The target is a bacterial SseB protein N-terminal domain-containing protein.

Target sequence: MAAFIKQANTYFVALYPQSGGSGRINFYCADDYRLYVIFTEDAASSTNTFNAGTKTGVAYADIVHFPYYIDLARNEKPVNVTFNPDATPPRFVIHSNEPIGEGEM

Starting antibody Fv, with heavy chain (HC) and light chain (LC) each numbered sequentially: VH: EVQLQESGPGLVKPSETLSLTCTVSGFSLNEYDVSWVRQPPGKGLEWLGVMLPTGSAIYNSVFKSRLTISKDNSKNQVSLKLSSVTAADTAVYYCARLLEYDLVLGYWGQGTLVTVSS VL: DIVLTQSPDSLAVSLGERATINCRASESLYDYGDNYLHWFQQKPGQPPKLLIYRASNRQSGIPDRFSGSGSRTDFTLTISSLQAEDVAVYYCHQTYTWEQTFGGGTKVEIK

The two are predicted to dock like this:
């Protein structure tokens, strides 16, 4: 499956202090795609996955980077997610659009 | 701690609408999917549908013409309505939440028996 | 619909012996790094309890005697040394699609 982009329409943020300082950001995207970003202290020990049947991606990130993800989600309009299921492991990029491209053909 | 609790009438007359509520605590309905699963007495498990954090629902195709799942975030509740019930709809009804991600059902309510009888 | 076929329908095993339960899916449950097949235990009057998720990952609090294996269409739940408290019905469950399905169940009893 070739890489593709879906605009994130909404997102959910949770920070779990009692779970050893972990967190989660769910990006809910166009066409019912979604990306769950799981933040832990040991993100490198986990592998990204993508389920094409439920259009659900799971990525892992170090909890120390949590504020950067929040900053991007809160300040960029629109936020986009590039899904690359054929990468090994699956790869996802959370990114902005170019300002000139926003609302233009 | 994560908890789910089903509630509703235990007896429903044929042709009427079965209505159940799942009250959740320890998590947000904007964070996790919540599914409804039923089990007829002495039989296996049947998945009915799921309420997504976005407010959309996805239904088992066998039931979708009779089934409505909705939520109220402010009350921490997910509701199930199944119209035009028959004796075949007699079952224990469960609500369940995902473990961490995807649809794997890690947390279950205790279930509530609904009997369809005259 | 993805059909999950469990075998056997019932199984009698002596205490301390190995119990093996199979689940076959009508389509591959593997996608982009994972298998979306899970195992549940259900005792009378109780809700299902998650044992194994994504084919081989043991849920927290589940004893080491439970293990899962397999990939794509063929999956196995193994109880390496059956205990009295393991008498239950076991279900496989797939979440590869939105329209989830369960296997028909395998009843495990003490011989």
């Amino acid at each position: 499956m070739a890489a593709f982009i879906k605009q994130a329409n909404t997102y959910f943020v949770a920070l779990y202090p009692q779970s050893g300082g972990s967190g989660r950001i769910n990006f809910y995207c166009a066409d019912d795609y979604r990306l769950y970003v799981i933040f832990t202290e040991d993100a490198a020990s986990s592998t990204n996955t993508f389920n094409a049947g439920t259009k659900t991606g799971v990525a892992y990130a170090d909890i120390v980077h949590f504020p950067y993800y929040i900053d991007l989600a809160r300040n960029e309009k629109p936020v986009n997610v590039t899904f690359n299921p054929d990468a090994t492991p699956p790869r996802f990029v959370i990114h902005s659009n170019e300002p000139i491209g926003e609302g233009e053909m | 701690e994560v908890q789910l609790q089903e509630s509703g009438p235990g007896l429903v007359k044929p042709s009427e609408t079965l209505s159940l509520t799942c009250t959740v605590s320890g998590f947000s309905l904007n964070e996790y999917d919540v599914s409804w699963v039923r089990q007829p007495p002495g039989k296996g498990l049947e998945w009915l549908g799921v309420m997504l954090p976005t407010g959309s629902a996805i239904y088992n195709s066998v039931f979708k013409s009779r089934l409505t799942i909705s939520k109220d975030n402010s009350k921490n509740q997910v509701s199930l309505k199944l119209s035009s019930v028959t004796a075949a709809d007699t079952a224990v009804y469960y609500c369940a939440r995902l473990l961490e991600y995807d649809l794997v059902l890690g947390y279950w309510g205790q279930g509530t028996l609904v009997t369809v009888s005259s | 619909d993805i059909v999950l076929t469990q075998s056997p329908d019932s199984l009698a095993v002596s205490l301390g012996e190995r119990a093996t339960i199979n689940c076959r899916a009508s389509e591959s449950l593997y996608d982009y790094g994972d298998n979306y097949l899970h195992w549940f235990q259900q005792k009378p009057g109780q809700p299902p309890k998650l044992l194994i998720y994504r084919a081989s990952n043991r849920q927290s609090g589940i004893p080491d005697r439970f293990s899962g294996s397999g990939s794509r269409t063929d999956f196995t739940l193994t109880i390496s040394s059956l205990q009295a408290e393991d008498v239950a019905v076991y279900y496989c469950h797939q979440t590869y699609t939105w329209e989830q399905t369960f296997g028909g169940g395998t009843k495990v009893e003490i011989k």

All structures and mutation effects described here were inferred from computer predictions, not measured.

## Variant 1: HC Asn30Lys

HC Asn30 lay against target Phe12, and its backbone hydrogen-bonded to target Tyr28. With lysine there, the design was an equally good predicted binder, so the starting sequence remained the running best. Both contacts survived, probably because neither required asparagine's amide.

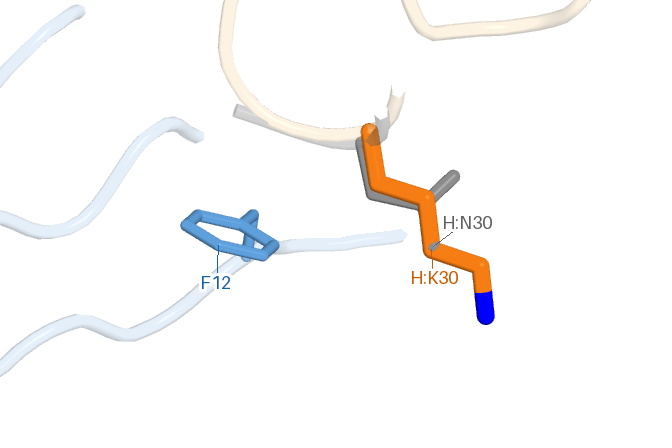
HC Asn30Lys beside target Phe12, with the old side chain gray, the new one orange and the target blue. Only one of the repeated predictions is pictured each time, with dashes for its possible hydrogen bonds; some don't hold up in repeat predictions, and the text doesn't count them.

## Variant 2: LC Asp31Thr

LC Asp31 formed a hydrogen bond with the backbone of target Ala52. Threonine gave a better predicted binder, which became the running best. It traded that bond for packing against target Asn51, while HC Leu103 reached target Tyr36 and Val58, and HC Tyr101 gained a backbone hydrogen bond to target Tyr60. A compact, neutral residue may sit more comfortably beside this uncharged loop.

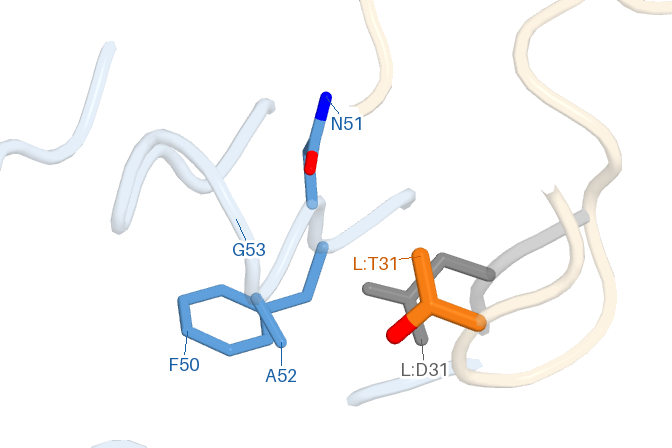
LC Asp31Thr with target Phe50, Asn51, Ala52 and Gly53.

## Variant 3: LC Asp34His

LC Asp34 only grazed target Thr49. The histidine variant was a poorer predicted binder. Its ring rested on Thr49, but HC Leu103 left target Val58, hinting that the added bulk shifted the fit.

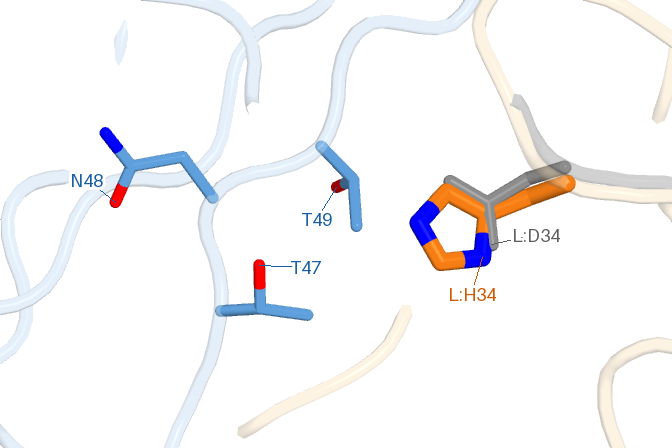
LC Asp34His with target Thr47, Asn48 and Thr49.

## Variant 4: HC Leu52Tyr

HC Leu52 made marginal contact with target Arg34. Tyrosine produced a far poorer predicted binder, and the complex could not be modelled reliably. It may have disturbed the salt bridge between Arg34 and HC Asp33.

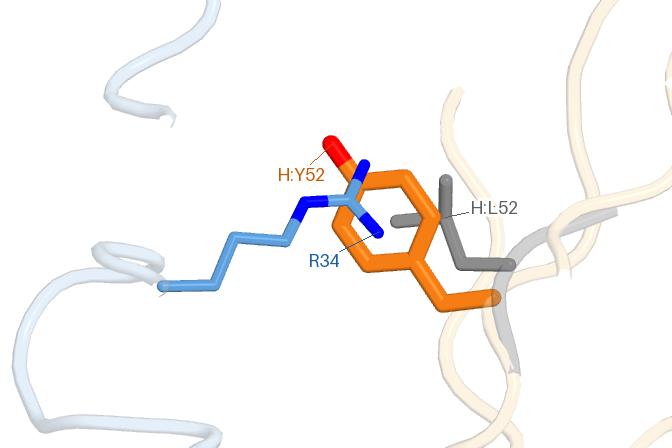
HC Leu52Tyr beside target Arg34.

## Variant 5: HC Tyr32Ala and LC Tyr36Phe

HC Tyr32 packed against and hydrogen-bonded to target Arg24, while LC Tyr36 leaned on target Asn51. The double mutant was a poorer predicted binder. The phenylalanine still met Asn51, but the alanine had no lasting contact, and HC Arg97 now lay near Arg24. Charge repulsion may have contributed, though either mutation could have been responsible.

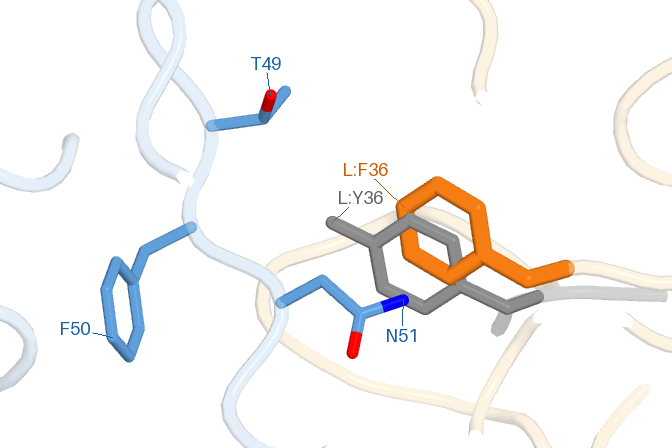
LC Tyr36Phe with target Thr49, Phe50 and Asn51.

## Variant 6: LC Tyr36Phe

Here LC Tyr36, the neighbor of target Asn51, lost its hydroxyl with no accompanying mutation. The result was a far poorer predicted binder. The ring stayed against Asn51, so the contacts explained neither the drop nor why it exceeded the double mutant's.

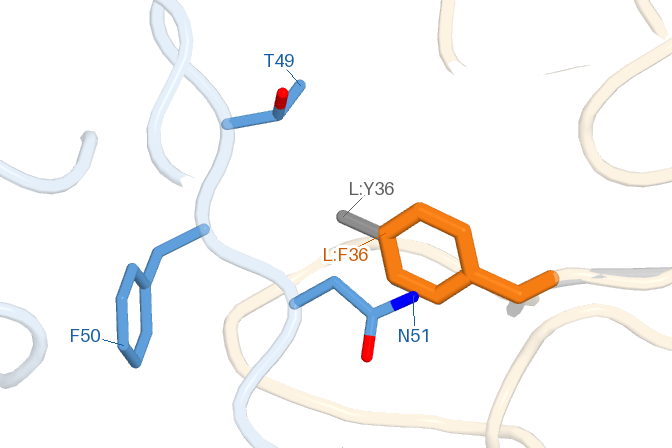
LC Tyr36Phe on its own, with target Thr49, Phe50 and Asn51.

## Variant 7: LC Trp98Glu

LC Trp98 covered target Arg34 and Thr54. Swapping in glutamate made a poorer predicted binder. It merely brushed target Gly53 and Thr54 and formed no salt bridge with Arg34. The broad indole ring apparently offered more than an opposite charge could.

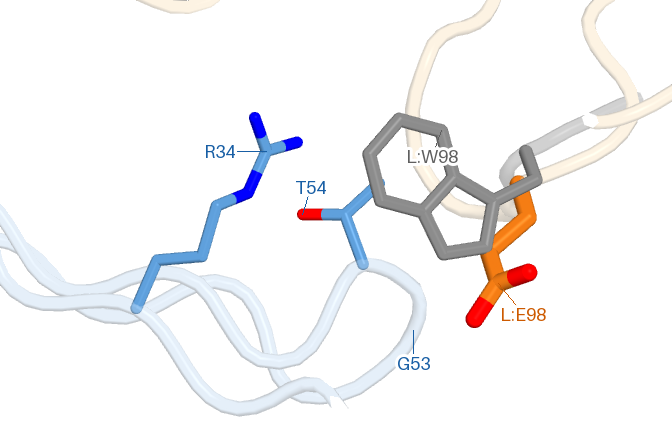
LC Trp98Glu with target Arg34, Gly53 and Thr54.

## Variant 8: LC Thr31Glu

LC Thr31 sat against target Asn51. With glutamate, the antibody was a far poorer predicted binder. The new side chain touched target Ala52 and bonded to its backbone, but the HC Tyr101 and Leu103 contacts gained in variant 2 vanished. As with the original aspartate, that hydrogen bond may not have repaid the cost of bringing a charge into the interface.

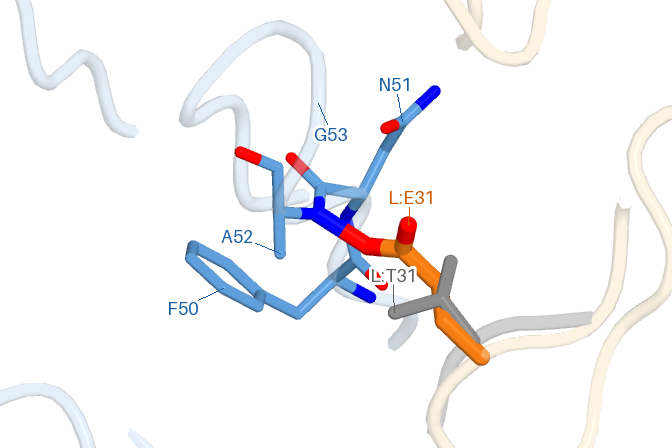
LC Thr31Glu with target Phe50, Asn51, Ala52 and Gly53.

## Variant 9: HC Leu52Phe and HC Tyr101Lys

HC Leu52 skimmed target Arg34, and the backbone of HC Tyr101 bonded to target Tyr60. This pair was neither a better nor a poorer predicted binder and was not kept. The phenylalanine packed against Arg34 and the lysine preserved the backbone bond, although HC Ser28 and Asn30 each lost a contact. The mutations may have offset each other, but a ring at HC 52 was evidently tolerable here, so size alone may not explain variant 4.

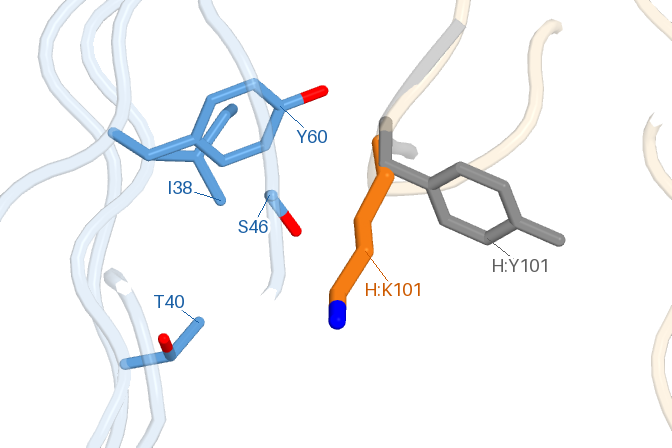
HC Tyr101Lys with target Ile38, Thr40, Ser46 and Tyr60.

## Variant 10: HC Ser28Ile

HC Ser28 touched the ring of target Phe12. Isoleucine yielded a poorer predicted binder. It also touched Phe12, but the backbone bond from HC Asn30 to target Tyr28 disappeared, perhaps because the branched side chain nudged the loop.

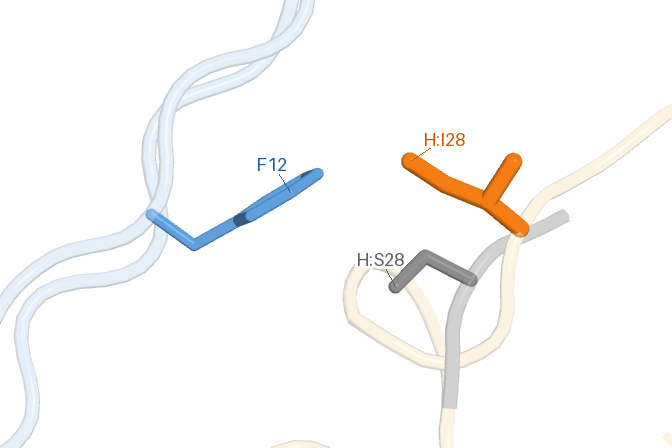
HC Ser28Ile beside target Phe12.

## Variant 11: HC Tyr101Asn and LC Tyr32Lys

HC Tyr101 had its backbone bond to target Tyr60, and LC Tyr32 spanned target Phe50, Ala52, Pro85 and Asp86. Together the mutations gave a far poorer predicted binder. The asparagine hardly reached Tyr60. The lysine held Pro85 and Asp86, bonding to the latter's backbone, but abandoned Phe50 and Ala52. Either loss could have mattered.

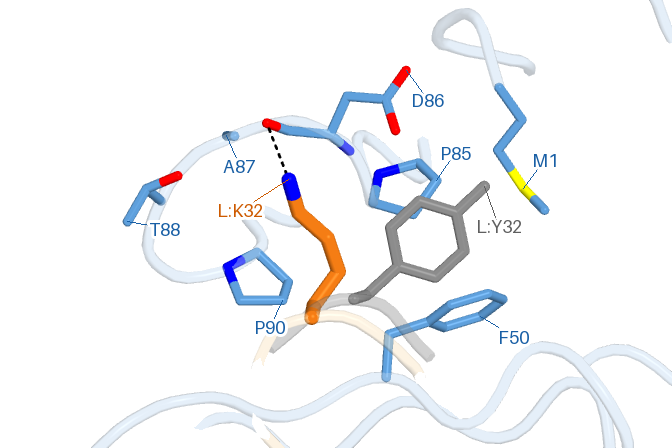
LC Tyr32Lys with target Phe50, Pro85, Asp86 and surrounding residues.

## Variant 12: HC Glu31Arg

HC Glu31 nestled against target Phe12 and Arg24, hydrogen-bonded to target Tyr16, and bonded through its backbone to target Asn26. Reversing its charge left a far poorer predicted binder with no dependable binding geometry. Arginine would probably repel Arg24, and its side chain cannot accept a hydrogen bond from Tyr16.

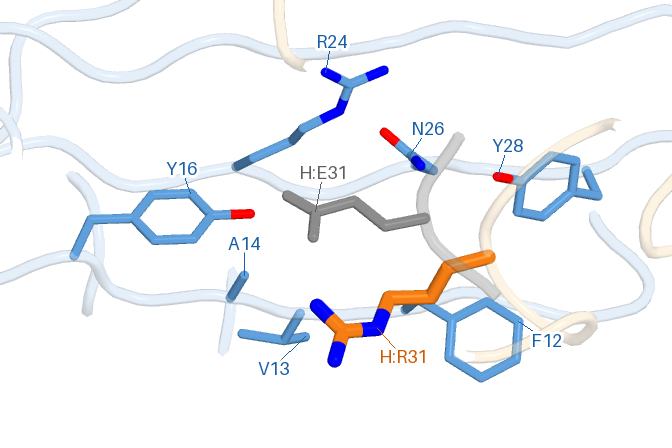
HC Glu31Arg with target Phe12, Tyr16, Arg24, Asn26 and surrounding residues.

## Variant 13: LC Thr31Gln and LC Tyr96Lys

LC Thr31 packed against target Asn51, while LC Tyr96 lightly touched target Asn51, Gly53 and Thr54. The combination was a poorer predicted binder. Glutamine packed against and hydrogen-bonded to both Asn51 and target Ala52, and the lysine stayed peripheral. The extra bonds brought no net benefit, consistent with LC 31 preferring a short side chain, though the lysine could also have been at fault.

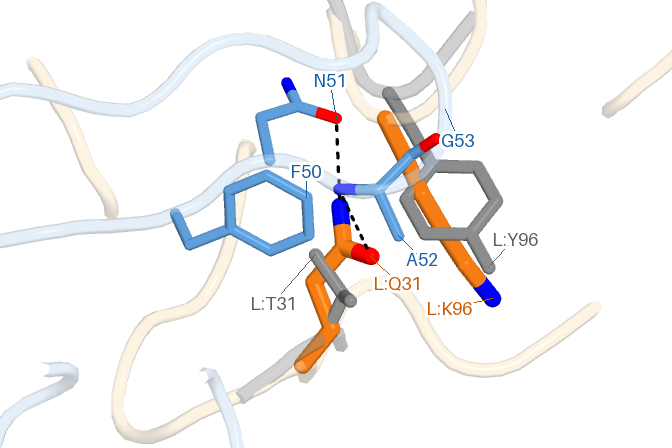
LC Thr31Gln and LC Tyr96Lys with target Phe50, Asn51, Ala52 and Gly53.

## Variant 14: HC Tyr32Arg

HC Tyr32 offered target Arg24 both a ring and a hydrogen bond. A far poorer predicted binder emerged with arginine, and its placement on the target was uncertain. As in variant 12, a positive charge beside Arg24 was a likely cause, compounded here by the loss of the ring.

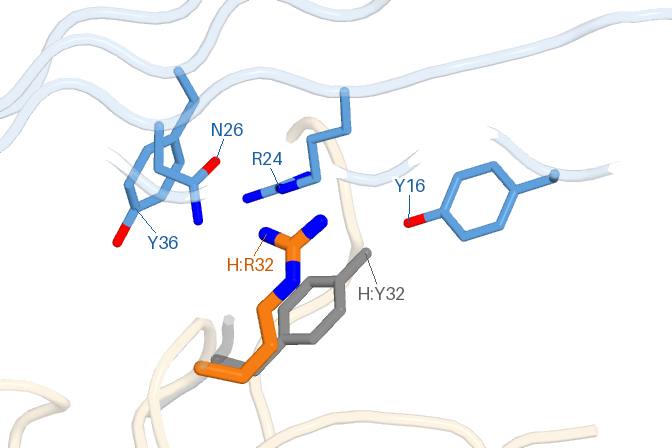
HC Tyr32Arg laid onto the earlier design's pose, with target Tyr16, Arg24, Asn26 and Tyr36.

## Variant 15: HC Leu98Gln

HC Leu98 had no consistent contact with the target. Glutamine made the design a far better predicted binder and the new running best. Its amide hydrogen-bonded to target Tyr36, probably satisfying a polar group that leucine could not. HC Leu103 moved from target Tyr36 and Val58 to Thr54, and HC Tyr101 lost its bond to target Tyr60, so those earlier contacts appeared dispensable.

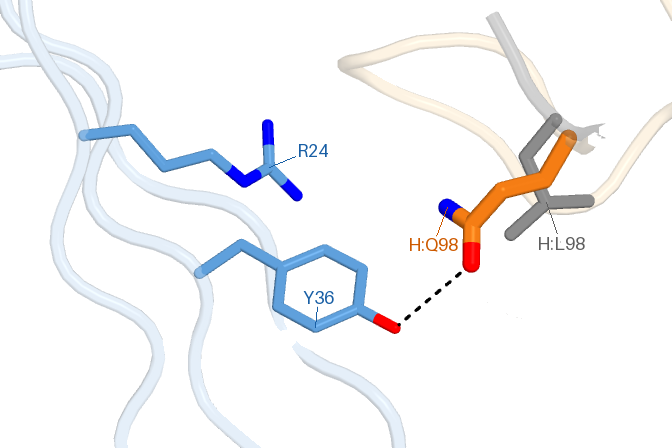
HC Leu98Gln with target Arg24 and Tyr36.

## Variant 16: HC Asp33Ala

HC Asp33 formed a salt bridge with target Arg34. Trimming it to alanine gave a far poorer predicted binder that had no convincing docked arrangement. The charge pair likely anchored the antibody.

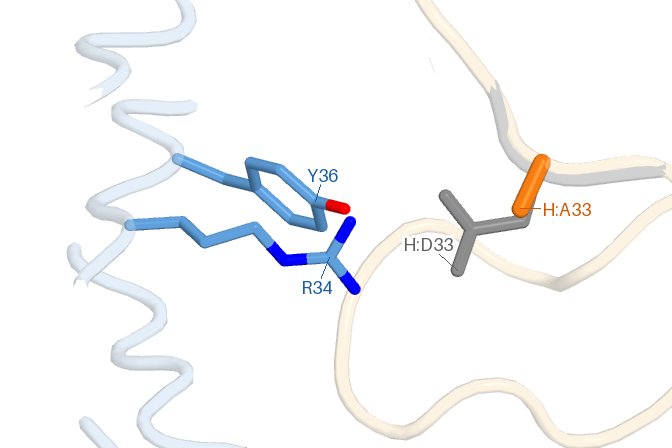
HC Asp33Ala laid onto the earlier design's pose, with target Arg34 and Tyr36.

## Variant 17: HC Tyr32Phe and LC Tyr96His

By now HC Tyr32 packed against target Arg24 without a hydrogen bond, and LC Tyr96 still grazed target Asn51, Gly53 and Thr54. The double mutant was a better predicted binder and took over as the running best. Both new residues kept their predecessors' contacts, leaving the gain unexplained and attributable to neither alone. The hydroxyl at HC 32 did seem unnecessary.

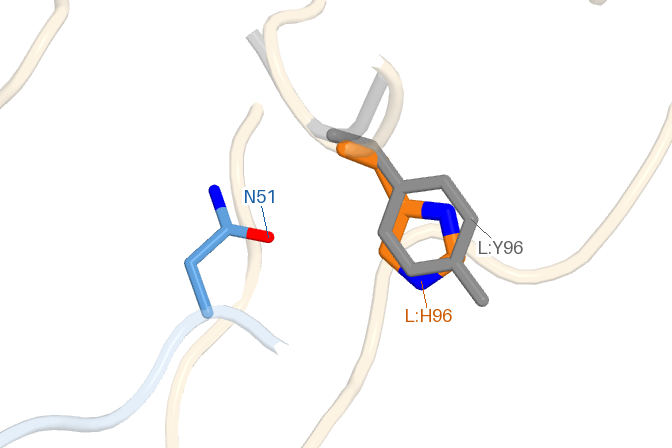
LC Tyr96His beside target Asn51.

## Variant 18: HC Leu103Ile and LC Tyr32Arg

HC Leu103 rested on target Thr54, and LC Tyr32 lay across target Phe50, Ala52, Pro85 and Asp86. This variant was a poorer predicted binder. Isoleucine kept the Thr54 contact. Arginine gained a salt bridge to Asp86 and a bond to the Pro85 backbone but, like lysine earlier, lost Phe50 and Ala52. That pattern suggested the ring mattered, although neither mutation at LC 32 was tried alone.

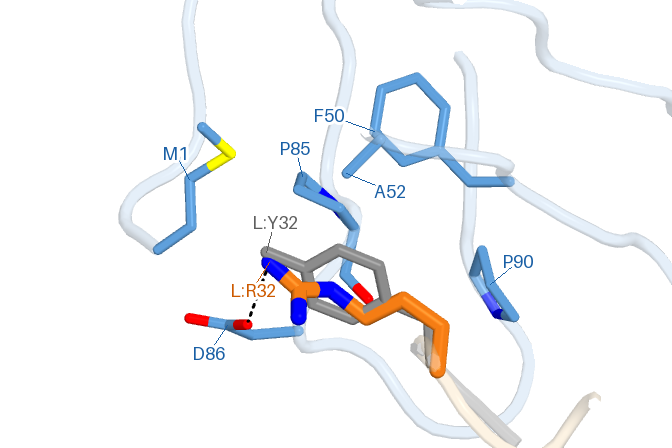
LC Tyr32Arg with target Phe50, Ala52, Pro85, Asp86 and surrounding residues.

## What the predictions favor

The best design overall was variant 17, carrying HC Tyr32Phe, HC Leu98Gln, LC Asp31Thr and LC Tyr96His. It was a far better predicted binder than the start, with a confidently modelled interface.

Final sequence: VH: EVQLQESGPGLVKPSETLSLTCTVSGFSLNEFDVSWVRQPPGKGLEWLGVMLPTGSAIYNSVFKSRLTISKDNSKNQVSLKLSSVTAADTAVYYCARQLEYDLVLGYWGQGTLVTVSS VL: DIVLTQSPDSLAVSLGERATINCRASESLYTYGDNYLHWFQQKPGQPPKLLIYRASNRQSGIPDRFSGSGSRTDFTLTISSLQAEDVAVYYCHQTHTWEQTFGGGTKVEIK

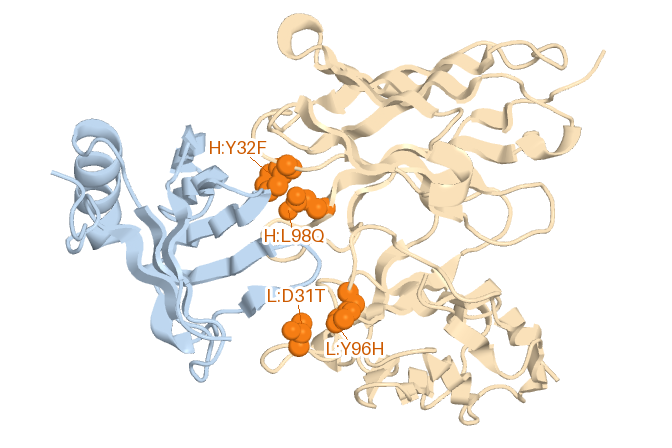
The final complex, with the target pale blue, the binder pale orange and the side chains that differ from the start as orange spheres.

On the heavy chain, the predictions favor acidic and aromatic partners for the target's arginines: HC Asp33 paired with target Arg34, HC Glu31 beside target Arg24 and Tyr16, and a ring at HC 32 against Arg24. They also favor glutamine at HC 98, hydrogen-bonded to target Tyr36, and a small residue at HC 28 beside target Phe12.

On the light chain, they favor a short, neutral threonine at LC 31 and tyrosine at LC 36 near target Asn51, with LC Trp98 over target Arg34 and Thr54. More tentatively, they favor keeping LC Tyr32 across target Phe50 and Pro85.

They argue against positive charge near target Arg24, acids at LC 31, histidine at LC 34, tyrosine at HC 52, and giving up aromatic packing for a possible salt bridge.